Designing a minibinder against a Shewanella DUF192 protein

The starting design was a 63-residue minibinder that rested two helices, the loop between them and its N-terminal tail against a DUF192 domain-containing protein from Shewanella. All structures and binding effects described here were computed, and only experiments could confirm them.

Target: MQLKSLYLGERALLNRVFLPRSFWQRARGLLGKPPLLEDEGFLFNDCRAIHMFGMRYALDIVFVDGELKICKLVPDLAPWQMAYCADAEHTLELASGSVGRLELALGQQLELR

Starting binder: GAVPPTKEQAKKDLEKLEKFIEAKAKGEAEIEDDDDLSEDELLVAAKQNVAFLKMMLEAMDNQ

The binder's tail made backbone hydrogen bonds from G1 to target H51 and from V3 to target A49. Helix 1 and the connecting loop gathered around F23 and W24 on a target helix. In helix 2, E41 formed a salt bridge with target R28, N49 hydrogen-bonded to target H51 and the A27 backbone, and F52 lay against target A49, I50, H51, F53 and M82. All changes were made in the binder.

1. K16S and F20Y altered helix 1, where K16 touched target F23 and W24, and F20 touched W24. The predicted interaction with the target suffered. S16 kept only F23, while Y20 stayed against W24. Neither change was tested alone, so the cause remained open.

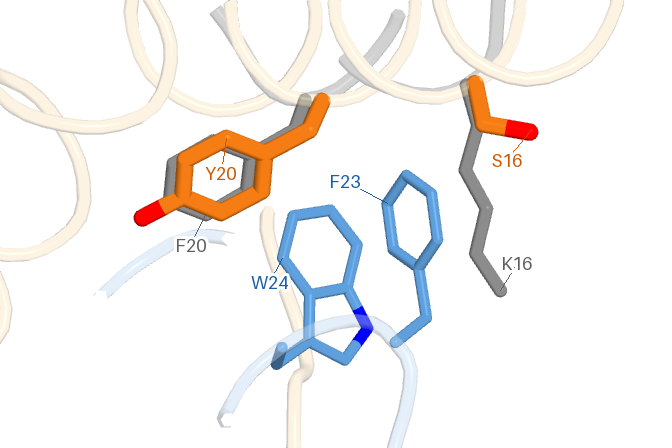
K16S and F20Y beside target F23 and W24, with old side chains in gray, new ones in orange and target residues in blue. In every panel, a dashed line is a polar contact in that particular model; the text follows the consensus of the predictions, so the two can differ.

2. G1Y replaced the glycine bonded to target H51, and L37I altered a loop residue resting on target W24 and R28. This variant showed a loss in computed affinity. Y1 touched target A27 and H51 without the hydrogen bonds, and I37 kept only R28. Either loss could have contributed.

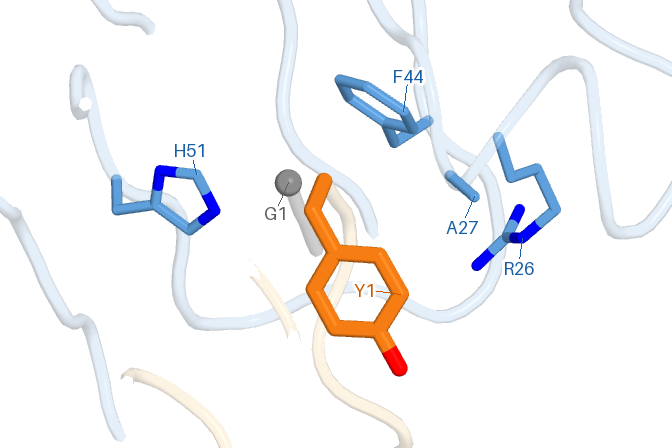
G1Y with target R26, A27, F44 and H51.

3. K16W put a large aromatic ring in place of the lysine lying on target F23 and W24. It rendered the binder far less potent in the prediction. No reliable bound arrangement emerged, so contacts could not explain the result. A rigid indole may have fitted poorly where a flexible chain had lain.

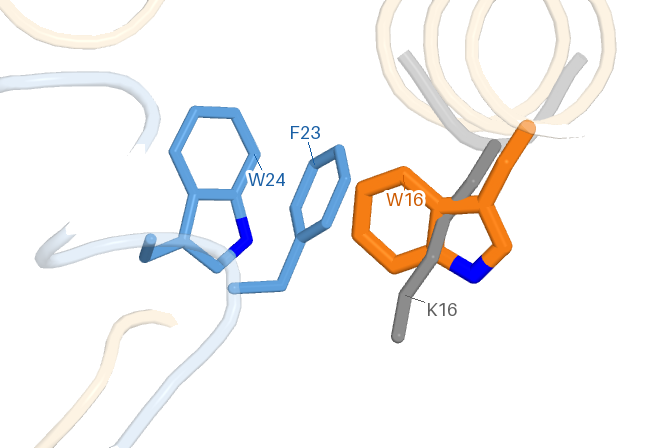
K16W with target F23 and W24.

4. A45W enlarged a helix 2 alanine that only grazed target A27, R28 and L31. The modelled interaction suffered severely. The binder could not be placed with confidence, which suggested too little room for tryptophan at this position.

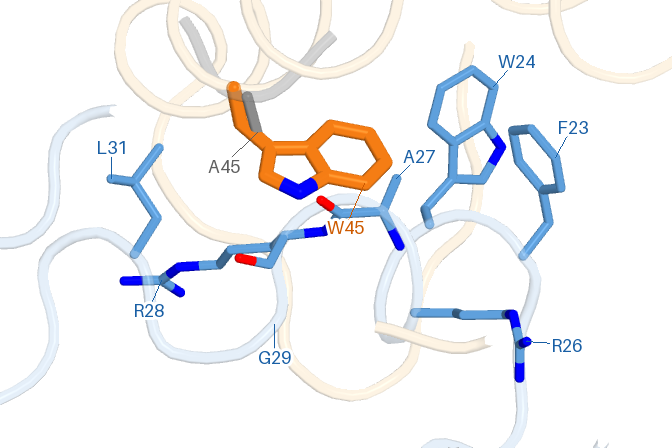
A45W laid onto the earlier design's pose, with target residues including A27, R28 and L31.

5. K16R kept the positive charge of the lysine touching target F23 and W24. Predicted affinity was essentially unchanged, and the starting design was retained. R16 touched only F23, and binder P5 gained a backbone hydrogen bond to target R48. Contact between position 16 and target W24 thus appeared dispensable.

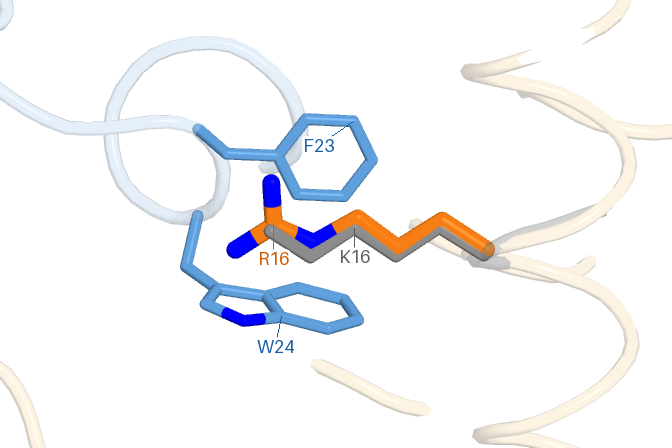
K16R with target F23 and W24.

6. V3W enlarged the tail residue paired with target A49, and L17I reshaped a helix 1 residue on target F23. Together they made the binder less potent in the model. W3 kept its backbone bond and added target R48, I17 added target W24, and binder D34 hydrogen-bonded to target Q25. These added contacts did not explain the decline.

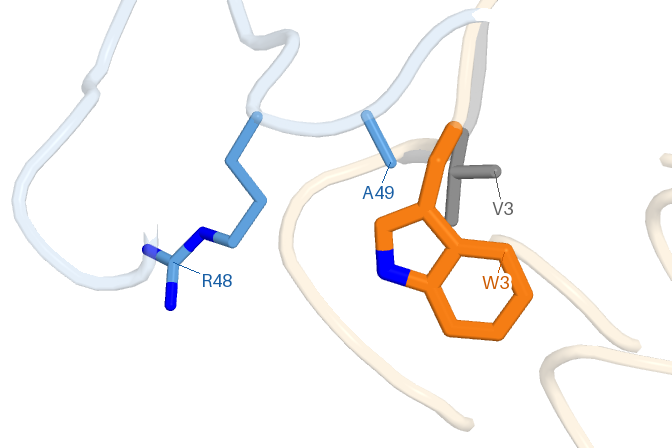
V3W with target R48 and A49.

7. L17Y replaced the leucine on target F23, while Q48N shortened a helix 2 residue lying on target F53. The predicted interaction benefited, and this became the best design so far. Y17 reached target F23, W24 and A27, as binder K16 left W24. N48 stayed on F53 and added a hydrogen bond to its backbone. Broader aromatic packing, a better placed amide or both may have helped.

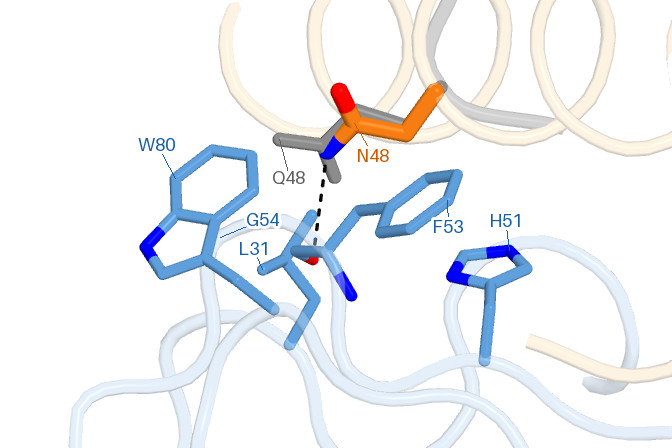
Q48N with target L31, H51, F53, G54 and W80.

8. D35F replaced a loop aspartate then hydrogen-bonded to target Q25, and L42D put a charge where helix 2 touched target W24. The result was a large loss in predicted affinity. F35 found no lasting contact, while D42 stayed by W24 and formed a salt bridge with target R28. Binder A45 and A46 gained contacts, but G1 lost its backbone bond to target H51, and D13 and I31 left target F23 and W24, respectively. The new charge pair apparently could not offset the wider disruption.

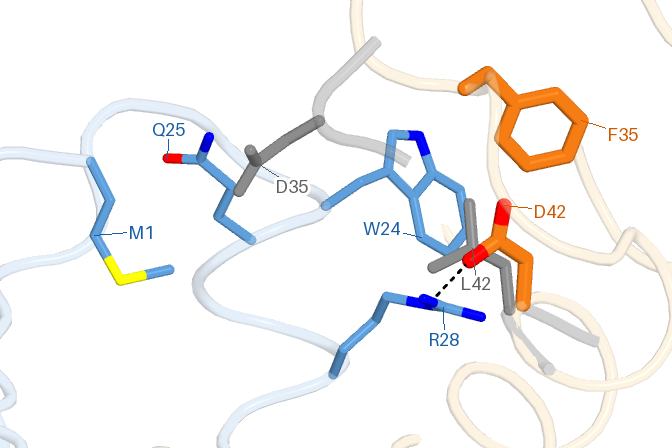
L42D and D35F with target M1, W24, Q25 and R28.

9. D33H altered a loop residue brushing target S22 and W24, and N49L removed the amide bonded to target A27 and H51. The pair was predicted to make the binder far less potent. H33 lay against W24 and L49 against A27, but both amide hydrogen bonds vanished, as did the backbone bond from binder G1 to H51. Leucine's side chain cannot hydrogen-bond, a plausible cause, although D33H may have contributed.

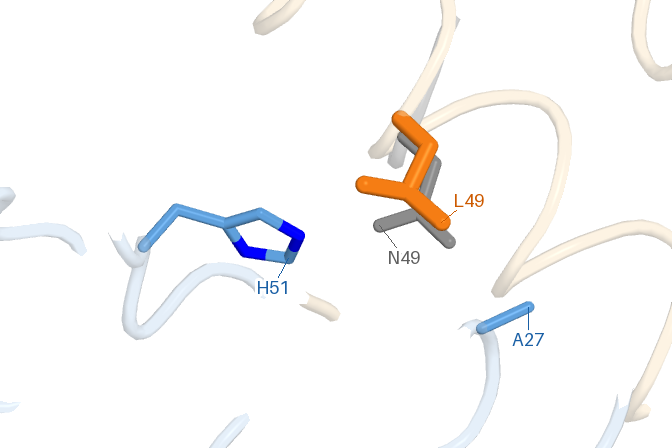
N49L with target A27 and H51.

10. A45D put a charge on the residue grazing target A27, R28 and L31, and M56V shortened a helix 2 residue lightly touching target A49 and Y84. The computed interaction suffered greatly. D45 met L31, and V56 met A49. The tail made new backbone bonds to target A27 and R48 but lost the one to H51, and binder I31 and E41 lost contacts too. A carboxylate in a tight, partly nonpolar site may have forced this shift, though it was not tested alone.

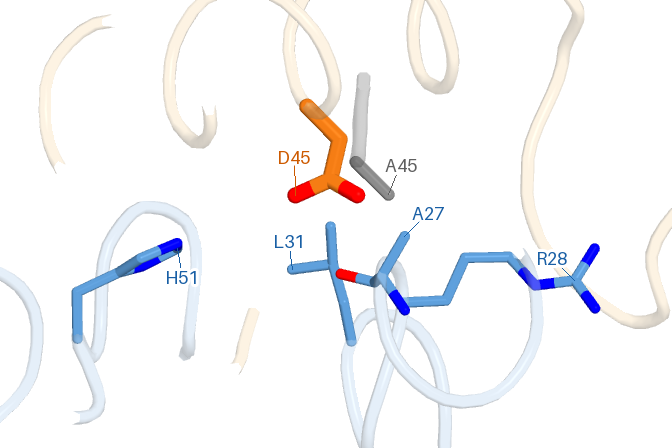
A45D with target A27, R28, L31 and H51.

11. P5L replaced a tail proline that touched target D46 and hydrogen-bonded to R48, while E41I removed the glutamate paired with target R28. This variant showed a gain in predicted affinity, and both changes were carried forward. L5 nestled against target D46, C47, R48 and E89, I41 lay on target R28 and L31, and binder M56 settled on target Y84. Added packing seemed to outweigh the polar bonds given up, which water often competes for at a surface.

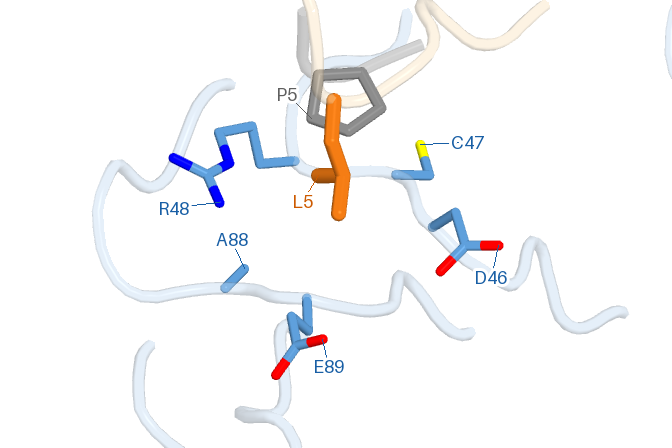
P5L with target D46, C47, R48, A88 and E89.

12. V3A trimmed the tail valine whose backbone paired with target A49. It rendered the binder more potent in the prediction and joined the best design so far. A3 kept the same bond, so the contacts did not explain the gain. Given the decline of the variant containing V3W, a small side chain may simply have suited this position.

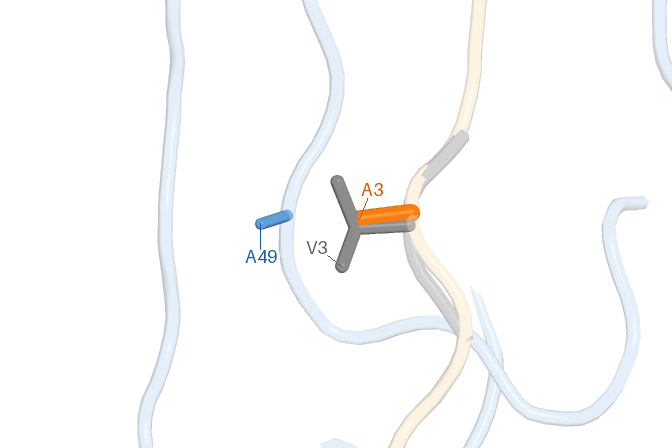
V3A with target A49.

13. A2P replaced the tail alanine lying on target F44 and C47. The modelled interaction was largely unaffected, and alanine was retained. P2 kept F44 and exchanged C47 for target R26, apparently an even trade.

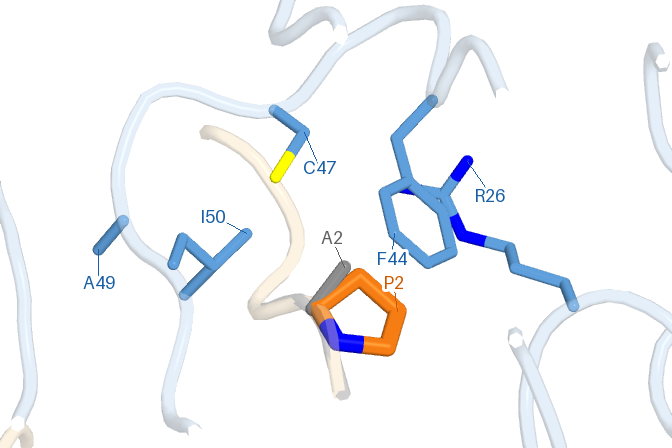
A2P with target R26, F44, C47, A49 and I50.

14. A2P, at the same site on target F44 and C47, was combined with E15A, at a helix 1 position with no lasting target contact. Computed affinity stayed about level, and neither change was kept. P2 again touched target R26 and F44, while A15 remained out of contact.

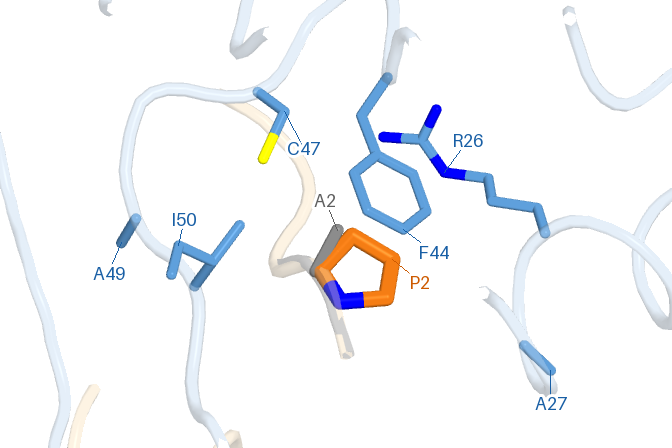
A2P with target R26, A27, F44, C47, A49 and I50.

15. D36E lengthened an acidic loop residue that skimmed target R28. It left the binder's predicted potency about the same and was not adopted. E36 brushed target R28 and K33, probably too loosely for the opposite charges to matter.

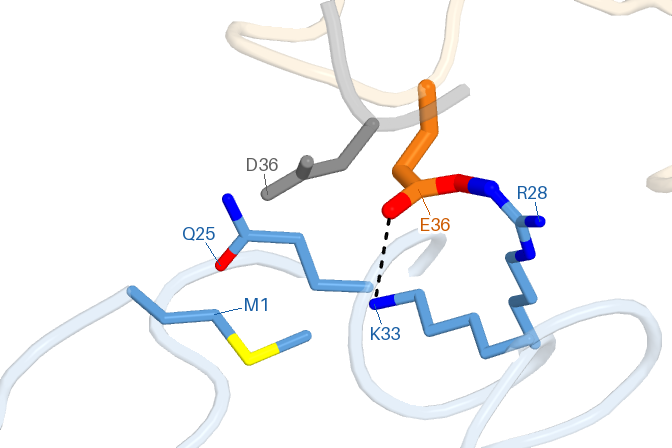
D36E with target M1, Q25, R28 and K33.

16. A2P, beside target F44 and C47, was paired with A46S, at a helix 2 position grazing target W24. The predicted interaction was essentially unaffected, so neither change was kept. P2 met target R26 and F44, S46 still grazed W24, and binder K16 regained W24. A small hydroxyl seemed tolerable at position 46.

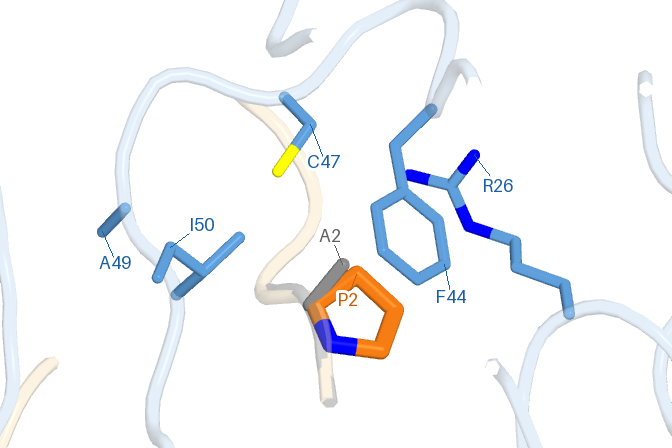
A2P beside target R26, F44, C47, A49 and I50.

17. E15A alone removed a helix 1 charge that had no stable partner on the target. This variant showed no appreciable change in computed affinity and was not carried forward. A15 had no partner either, as expected for a position outside the interface.

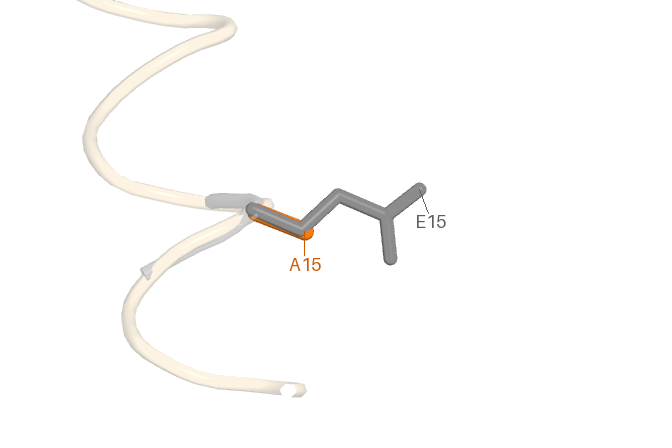
E15A, with no target residue close enough to be drawn.

The best design overall was variant 12, carrying V3A, P5L, L17Y, E41I and Q48N. It was predicted to bind far better than the start, with a confidently modelled interface.

Final binder: GAAPLTKEQAKKDLEKYEKFIEAKAKGEAEIEDDDDLSEDILLVAAKNNVAFLKMMLEAMDNQ

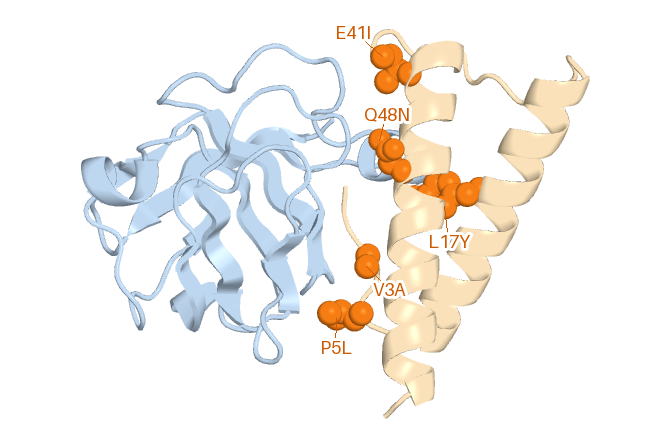
The final complex, with the target in pale blue, the binder in pale orange and side chains that differ from the start as orange spheres.

For this target, the predictions favored a tail with small residues at binder positions 1 and 3, paired by backbone bonds with target H51 and A49. Every variant seen to lose the H51 backbone bond fared worse. They also favored leucine at 5 against target D46 to R48 and E89, tyrosine at 17 against target F23 and W24, isoleucine at 41 by target R28 and L31, and asparagine at 48 bonded to the target F53 backbone, although these four arrived in pairs. The favored interface retained the amide of binder N49, the nonpolar F20, L37 and L42 around target W24, and the aromatic F52, which was never varied.

The predictions argued against tryptophan at binder positions 16 and 45 and, on the weaker evidence of paired changes, against bulk at 1 or 3, aspartate at 42 or 45, and leucine at 49. Extra contacts alone did not guarantee stronger predicted binding.